The target was small ribosomal subunit protein uS10.

Target sequence: MANKKIRIRLKAYEHRTLDTAAEKIVETATRTGASVAGPVPLPTERSLYTVIRATHKYKDSREQFEMRTHKRLIDIVNPTQKTVDALMKLDLPSGVNVEIKL

Starting nanobody sequence: EVQLLESGGGLVQPGGSLRLSCAASGFTVDDYLMSWVRQAPGKGPEWVSGILAALGIIYYADSVKGRFTISRDNSKNTLYLQMNSLRAEDTAVYYCARVNLFRGRGRNNYDYRGQGTLVTVSS

Here is the predicted structure of the unmutated complex.
């Protein structure tokens, strides 16, 4: 008997937001009778931004900011119809990007 | 590139039947929660039916239960809506859509939608 799963990939700039979203998904899946693998941290993406500050008049007024995209992987194993219904109603914070693979 | 192309709409008398098709490209329909949404003139969108084929799950709005049947043909990557016992209130533009989960809006939250196909139910 083959196991069915929903693979969920979460991304956010704030790790707290990401962890809150992951907890909501795990709780929802567990409450509906599915098993959960994860959340597993995935490698953090890093983006470097260079900004010139307009409020300063010195010639080397450049600042660099690092933006980190935190990532988590969650597998929901043997999801039920109740699991899918609950996931559709689940409202995650707007700062979380969600990708789903079935 | 994701594309959804609806077809099969037309003019039909009350009590009649139509079969709508949605040809998908750029993704596999079995891997996503797919839906039909309709929009009557001057009204907001109304969710009609959904299918998550990989998990064997099918949904219908109460207004169409027993009359409409959603299905798909994985070999053609195509979604279908069989509409029987059509009524005047079924008149609308019908869209197929790929549902976007986790947005709190349930079945009305889409990341992709086709151009639509018009169904007119009239004497």
């Amino acid at each position: 008997m083959a196991n069915k799963k929903i693979r969920i990939r979460l991304k956010a700039y704030e790790h707290r937001t990401l962890d809150t979203a992951a907890e909501k998904i795990v709780e929802t899946a567990t409450r509906t009778g599915a098993s959960v693998a994860g959340p597993v941290p995935l490698p953090t993406e890093r983006s470097l931004y260079t900004v010139i500050r307009a409020t300063h008049k010195y010639k080397d007024s450049r600042e660099q900011f690092e933006m980190r995209t935190h990532k988590r992987l969650i597998d929901i194993v043997n999801p039920t119809q109740k699991t899918v219904d609950a996931l559709m109603k689940l409202d995650l914070p707007s700062g979380v990007n969600v990708e789903i693979k079935l | 590139e994701v594309q959804l192309l609806e077809s099969g709409g037309g003019l039909v008398q009350p009590g009649g039947s139509l079969r709508l098709s949605c040809a998908a490209s750029g993704f596999t329909v079995d891997d996503y929660l797919m839906s039909w949404v309709r929009q009557a003139p001057g009204k907001g969108p109304e969710w009609v039916s959904g299918i998550l084929a990989a998990l064997g799950i099918i949904y219908y709005a109460d207004s169409v239960k027993g009359r409409f049947t959603i299905s798909r043909d994985n070999s053609k990557n195509t979604l279908y809506l069989q509409m029987n016992s059509l009524r005047a209130e079924d008149t609308a533009v019908y869209y197929c859509a790929r549902v976007n989960l986790f947005r709190g809006r349930g079945r009305n939250n889409y990341d992709y939608r086709g151009q639509g196909t018009l169904v007119t139910v009239s004497s």

All structures and effects on binding were predicted computationally, and none was measured.

Mutant 1 carried A54D and G106V. In the starting nanobody, the initial baseline, Ala54 in CDR2 rested on target Leu102, and Gly106 in CDR3 shared a backbone hydrogen bond with target Met88. After these changes, predicted affinity was lower. No reliable complex emerged, but charge beside a leucine or a less flexible CDR3 could have been responsible.

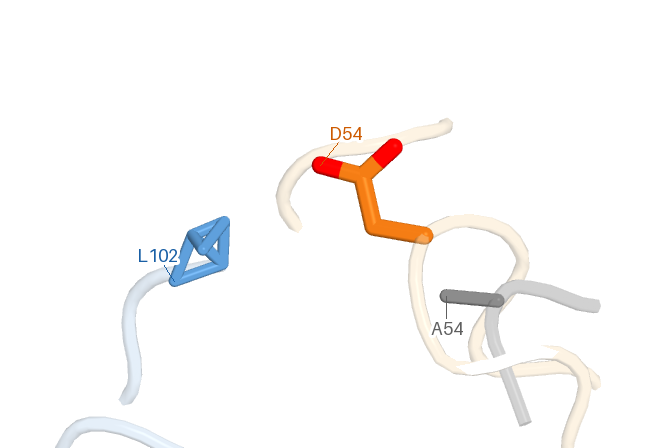
A54D beside target Leu102, with the old side chain gray, the new one orange and target residues blue. Dashes in these pictures mark polar contacts in a single prediction; only those that persist from model to model count as bonds in the text.

Mutant 2 combined A54F and I57L in CDR2, where Ala54 touched target Leu102 and Ile57 lay against target Gln81 and Val84. Once both changes were made, the binder was expected to grip more loosely than the baseline. Its placement was uncertain, though either the bulky ring or leucine's different branching may have fitted poorly.

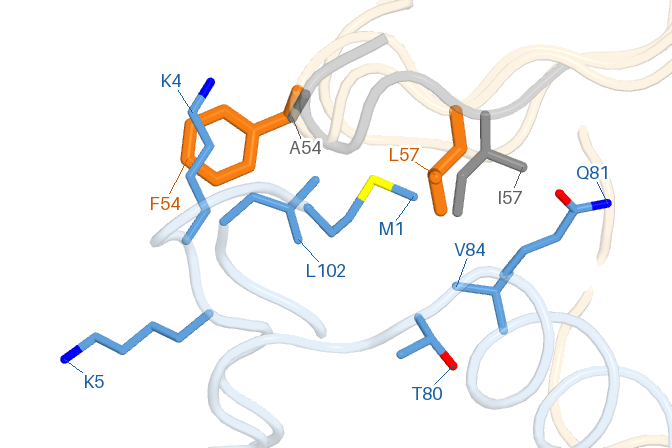
I57L and A54F, with target residues including Lys4, Gln81, Val84 and Leu102.

Mutant 3 paired A54E, next to target Leu102, with F102V in CDR3. Binder Phe102 sat in a hydrophobic pocket of target Ile8, Ile25, Leu87, Leu90, Leu92, Val98 and Ile100, sharing a backbone hydrogen bond with Leu92. The predicted effect on affinity was detrimental. The new contacts were unclear; valine may have underfilled the pocket, or glutamate may have suited its nonpolar neighbor badly.

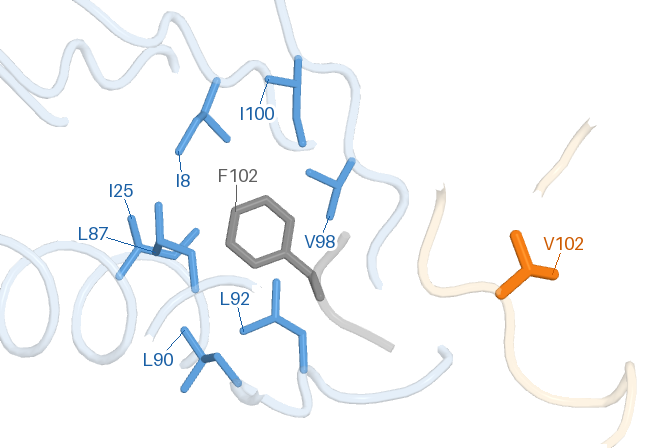
F102V laid onto the baseline pose, among target residues including Ile25, Leu87, Leu92 and Ile100.

Mutant 4 introduced I57T and G106R, at the binder's contact with target Gln81 and Val84 and its backbone bond to target Met88. For this mutant, computed affinity declined. It could not be placed confidently, so reduced hydrophobic packing and crowding by arginine were only possible explanations.

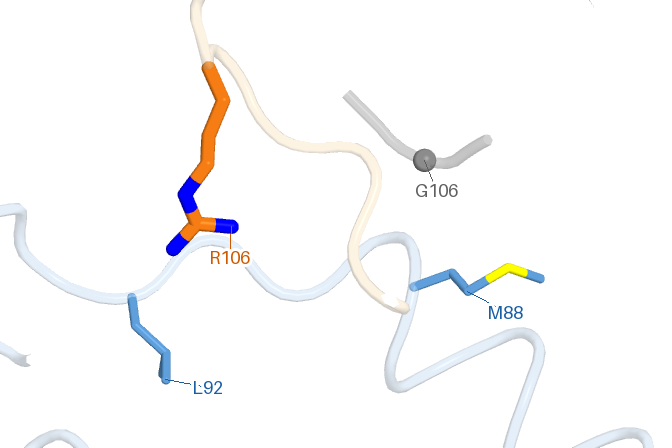
G106R superimposed on the baseline pose, with target Met88 and Leu92.

Mutant 5 made F102I and R103P in CDR3. Binder Phe102 occupied the pocket, while Arg103 only grazed target Leu90, Asp91 and Val96. With these changes, the binder was predicted to bind about equally well, and the baseline was kept. The pose shifted: Ile102 had no consistent contact, and Pro103 met target Leu92 and Val96. Binder Trp47 gained target Met88, while binder Leu52 and Leu55 exchanged partners, so gains and losses may have cancelled.

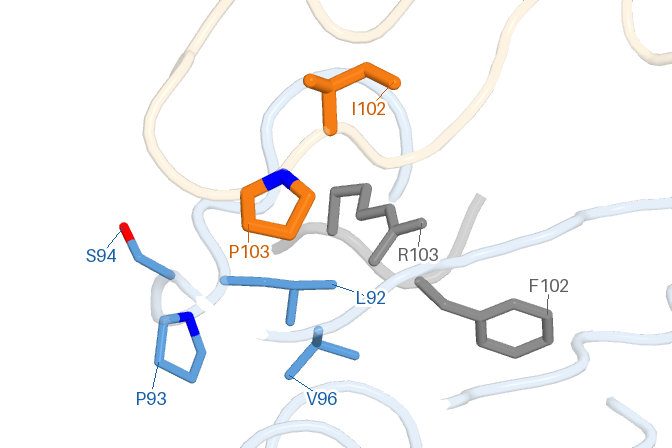
F102I and R103P with target Leu92, Pro93, Ser94 and Val96, the old binder laid onto the new pose.

Mutant 6 carried Y59R and L101I. Tyr59 in CDR2 leaned on target Gln81 and Asp85, hydrogen bonding to the latter, and Leu101 in CDR3 touched target Met88 and Ile100. Set against the baseline, this was a weaker predicted binder. No dependable pose showed why, although losing the ring or moving the leucine's branch could have disturbed packing.

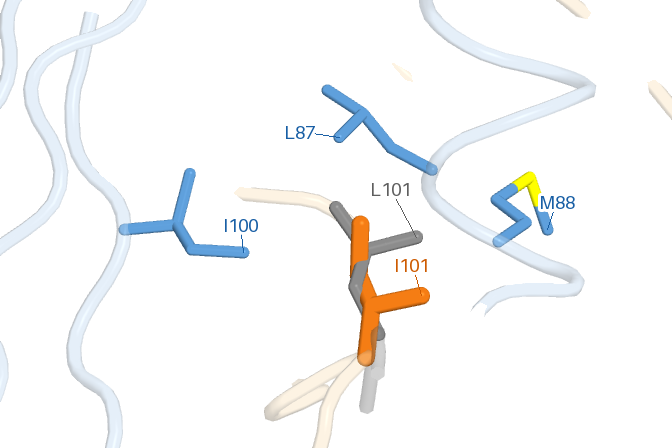
L101I with target Leu87, Met88 and Ile100.

Mutant 7 joined I57N to R103K. Binder Ile57 covered target Gln81 and Val84, whereas Arg103 made only glancing contact. After the changes, modelled affinity was lower. The geometry was unresolved, but since lysine kept the charge, a polar asparagine against target Val84 seemed the likelier cause.

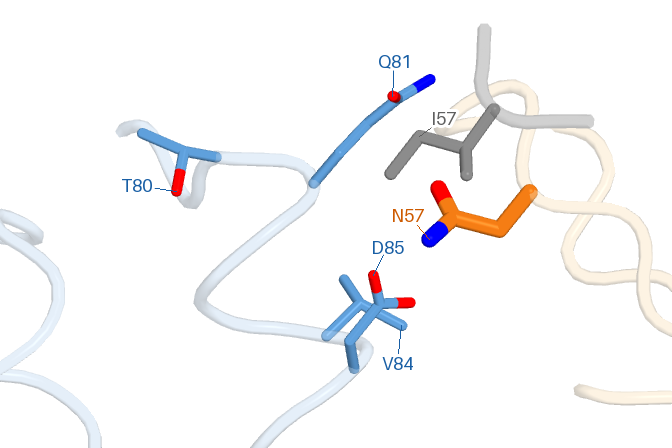
I57N with target Thr80, Gln81, Val84 and Asp85.

Mutant 8 comprised I58T and R107G. Ile58 in CDR2 brushed target Gln81, and Arg107 in CDR3 formed a salt bridge with target Asp85 and lay against Met88. Once changed, the binder was predicted to hold the target less tightly. There was no trustworthy pose, but glycine could not have supplied that salt bridge, a plausible cost.

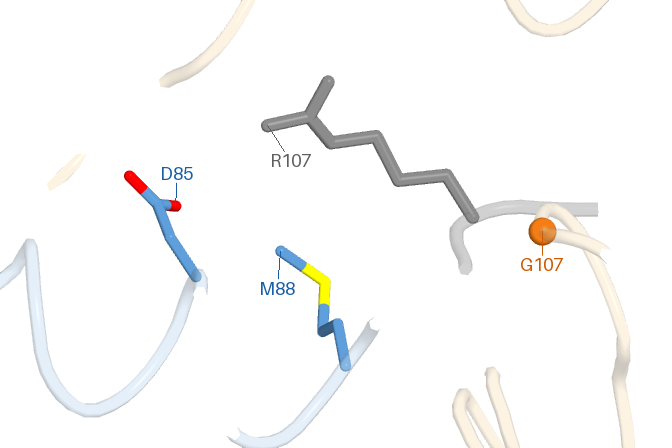
R107G laid onto the baseline pose, with target Asp85 and Met88.

Mutant 9 made A54Q and I57Q, at the CDR2 residues touching target Leu102 and target Gln81 and Val84, respectively. The computed effect on affinity was strongly detrimental. Contacts could not be assigned, but two polar amides probably matched these largely nonpolar spots poorly.

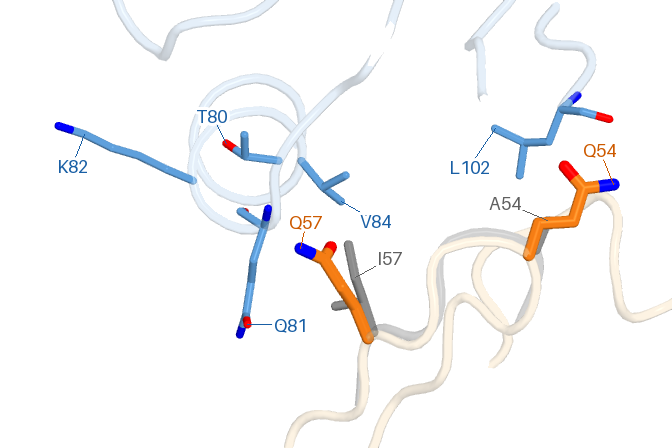
I57Q and A54Q on the baseline pose, with target residues including Gln81, Val84 and Leu102.

Mutant 10 combined Y59H and G104N. Binder Tyr59 hydrogen bonded to target Asp85, and Gly104 in CDR3 skimmed target Met88 through Asp91. For this pair, predicted affinity fell. The binding mode was uncertain; the shorter histidine may have failed to reach target Asp85.

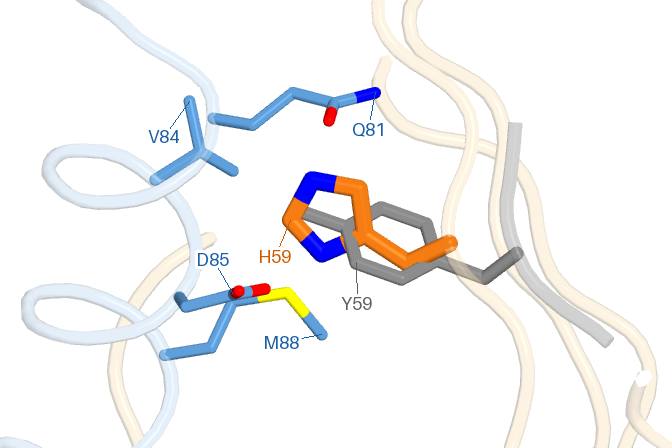
Y59H with target Gln81, Val84, Asp85 and Met88.

Mutant 11 brought together I57L and R107G. Both old residues faced one target helix, Ile57 at its Gln81 and Val84, and Arg107 at its Asp85 and Met88. With both replaced, the binder was expected to bind worse. No convincing complex resulted, and because neither change was tested alone, altered packing could not be separated from the missing salt bridge.

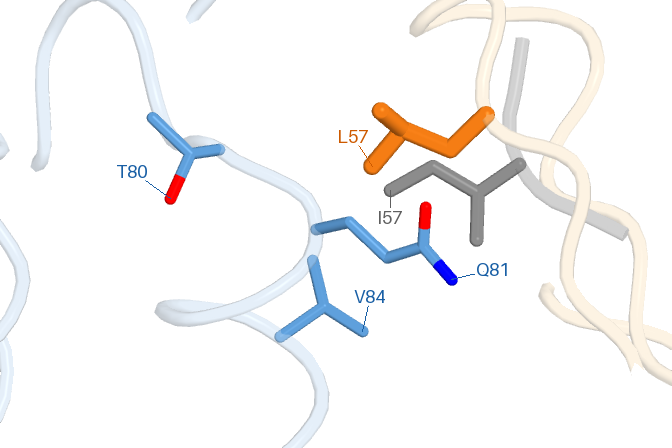
I57L with target Thr80, Gln81 and Val84.

Mutant 12 altered CDR1 with Y32A and L33E. Tyr32 lightly touched target Leu102, and Leu33 rested on target Met88. Relative to the baseline, it was a far weaker binder in the prediction. Its pose was unreliable, but charge against methionine, or loss of a ring supporting the loop, might have explained the drop.

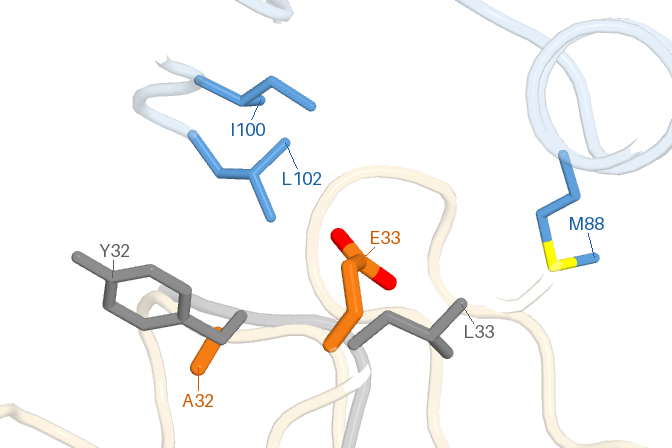
L33E and Y32A on the baseline pose, with target Met88, Ile100 and Leu102.

Mutant 13 carried F102M and R103V, replacing the binder's pocket phenylalanine and the arginine that grazed target Leu90, Asp91 and Val96. After these changes, expected affinity was lower. No contacts could be trusted; flexible methionine may have settled poorly in the pocket, or valine may have reshaped the loop.

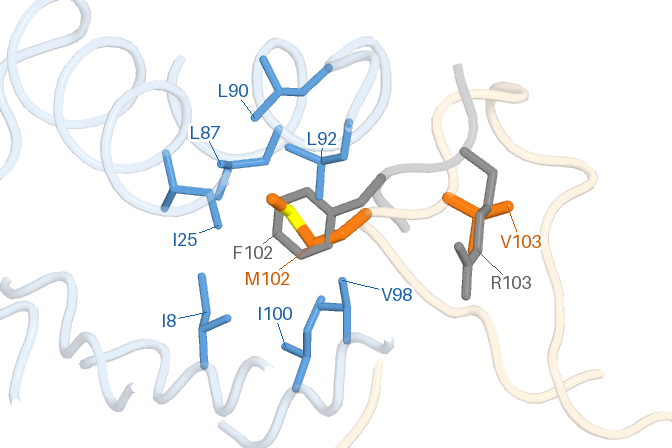
F102M and R103V, with target residues including Ile25, Leu87, Leu90 and Leu92.

Mutant 14 paired F102I, in the pocket, with G104R, where binder glycine skimmed target Met88 through Asp91. Once both were made, the binder was predicted to grip far more tightly, and it became the baseline. Ile102 nestled among target Ile25, Leu87, Leu92, Val98 and Ile100, and Arg104 lay on target Val98. Binder Asp31 and Asn100 gained hydrogen bonds to the backbone of target Leu102 and Val98, while binder Leu33 and Gly106 lost their contacts with target Met88. Since F102I had brought no gain alongside R103P, Arg104 or the combination probably helped seat CDR3 along the target strand.

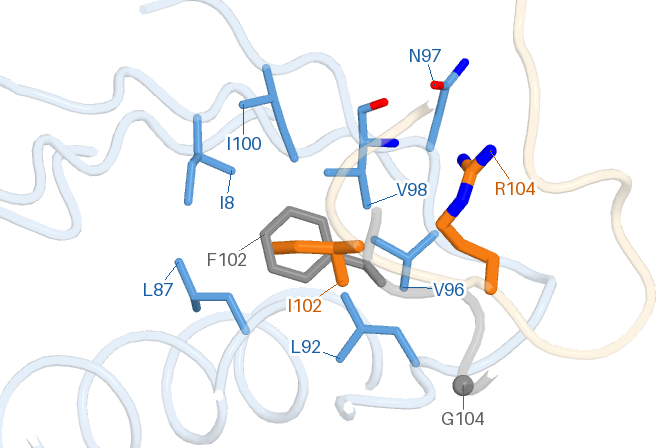
F102I and G104R, with target residues including Leu87, Leu92, Val98 and Ile100.

Mutant 15 added D31T and Y59F to that baseline. Asp31 in CDR1 touched target Lys101 and shared a backbone bond with Leu102; binder Tyr59 hydrogen bonded to target Asp85 and touched Met88. For this mutant, modelled affinity declined. Thr31 only brushed target Leu102, and Phe59 lay across target Gln81, Val84, Asp85 and Met88 without a hydroxyl to donate. Binder Asn100 also lost its hydrogen bond. These losses apparently outweighed gains that included a salt bridge from binder Arg103 to target Asp91.

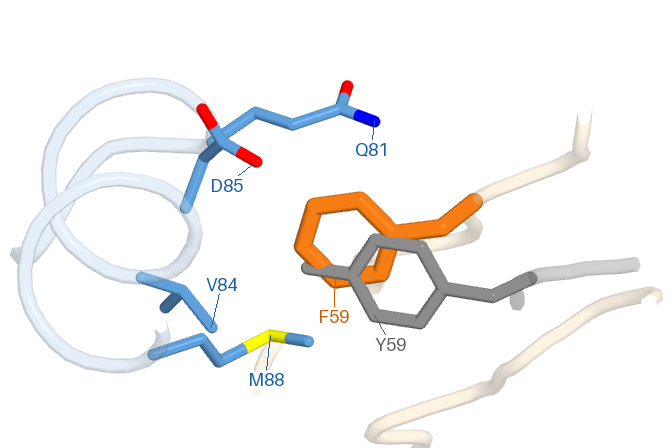
Y59F with target Gln81, Val84, Asp85 and Met88.

Mutant 16 made L33Y and R103P on the same baseline, where Leu33 had no stable target contact and Arg103 shared a backbone hydrogen bond with target Leu92. With these changes, the binder was predicted to bind better, and both were kept. Tyr33 reached target Met88, while Pro103 retained the backbone bond and pressed against target Met88 and Leu90. Binder Ile102 gained target Leu90, and binder Arg107 gained target Ser94. Added packing and perhaps a stiffer loop seemed to outweigh binder Leu101 losing target Leu87 and binder Arg105 approaching the like-charged target Lys24, though neither change could be credited alone.

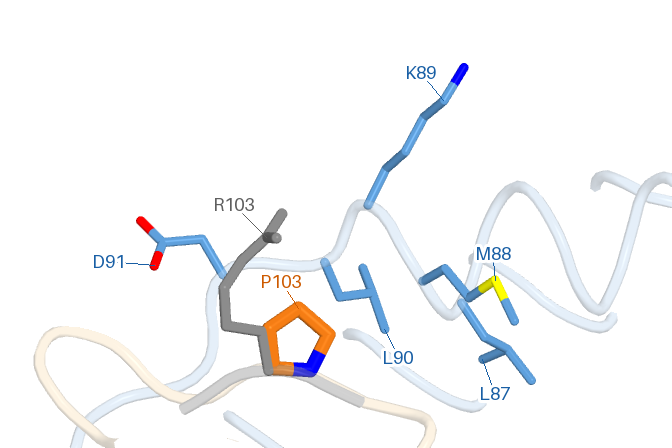
R103P with target Leu87, Met88, Lys89, Leu90 and Asp91.

Mutant 16, carrying L33Y, F102I, R103P and G104R, was the best design overall. Its predicted binding was far better than the start's, with moderate confidence in the modelled interface.

Final sequence: EVQLLESGGGLVQPGGSLRLSCAASGFTVDDYYMSWVRQAPGKGPEWVSGILAALGIIYYADSVKGRFTISRDNSKNTLYLQMNSLRAEDTAVYYCARVNLIPRRGRNNYDYRGQGTLVTVSS

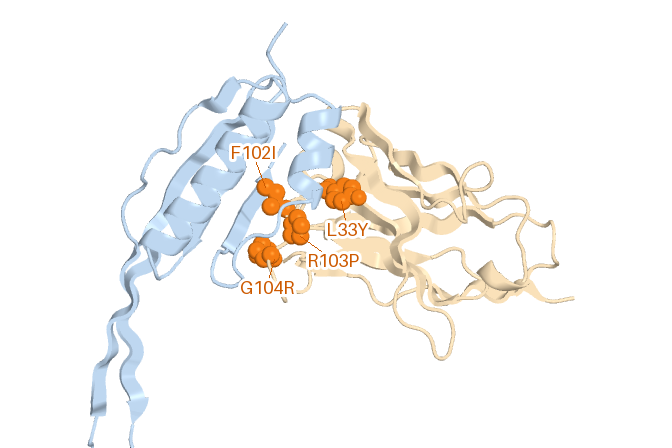
The final complex, with the target pale blue, the binder pale orange and side chains that differ from the start as orange spheres.

The predictions favored a hydrophobic center in CDR3: Ile102 in the pocket of target Ile25, Leu87, Leu90, Leu92 and Ile100, with binder Leu101, Pro103 and CDR1 Tyr33 around target Met88. Beside it they favored polar side chains, with binder Asn100, Arg104 and Arg107 bonding to the target backbone between Ser94 and Val98, and binder Arg105 pairing with target Asp91. In CDR2, the preferred design kept small Ala54 and Leu52 on target Leu102, Leu55 on target Lys4, Ile6 and Pro79, Ile57 on target Gln81 and Val84, and Tyr59 bonded to target Asp85. Binder Asp31 stayed against the target's C-terminus.

The predictions disfavored mutants with larger or charged residues at binder position 54, polar residues or leucine at 57, glutamate at 33, valine or methionine at 102, or replacements of Tyr59, Gly106 or Arg107. Because every mutant carried two changes, these preferences at single positions remained inferences.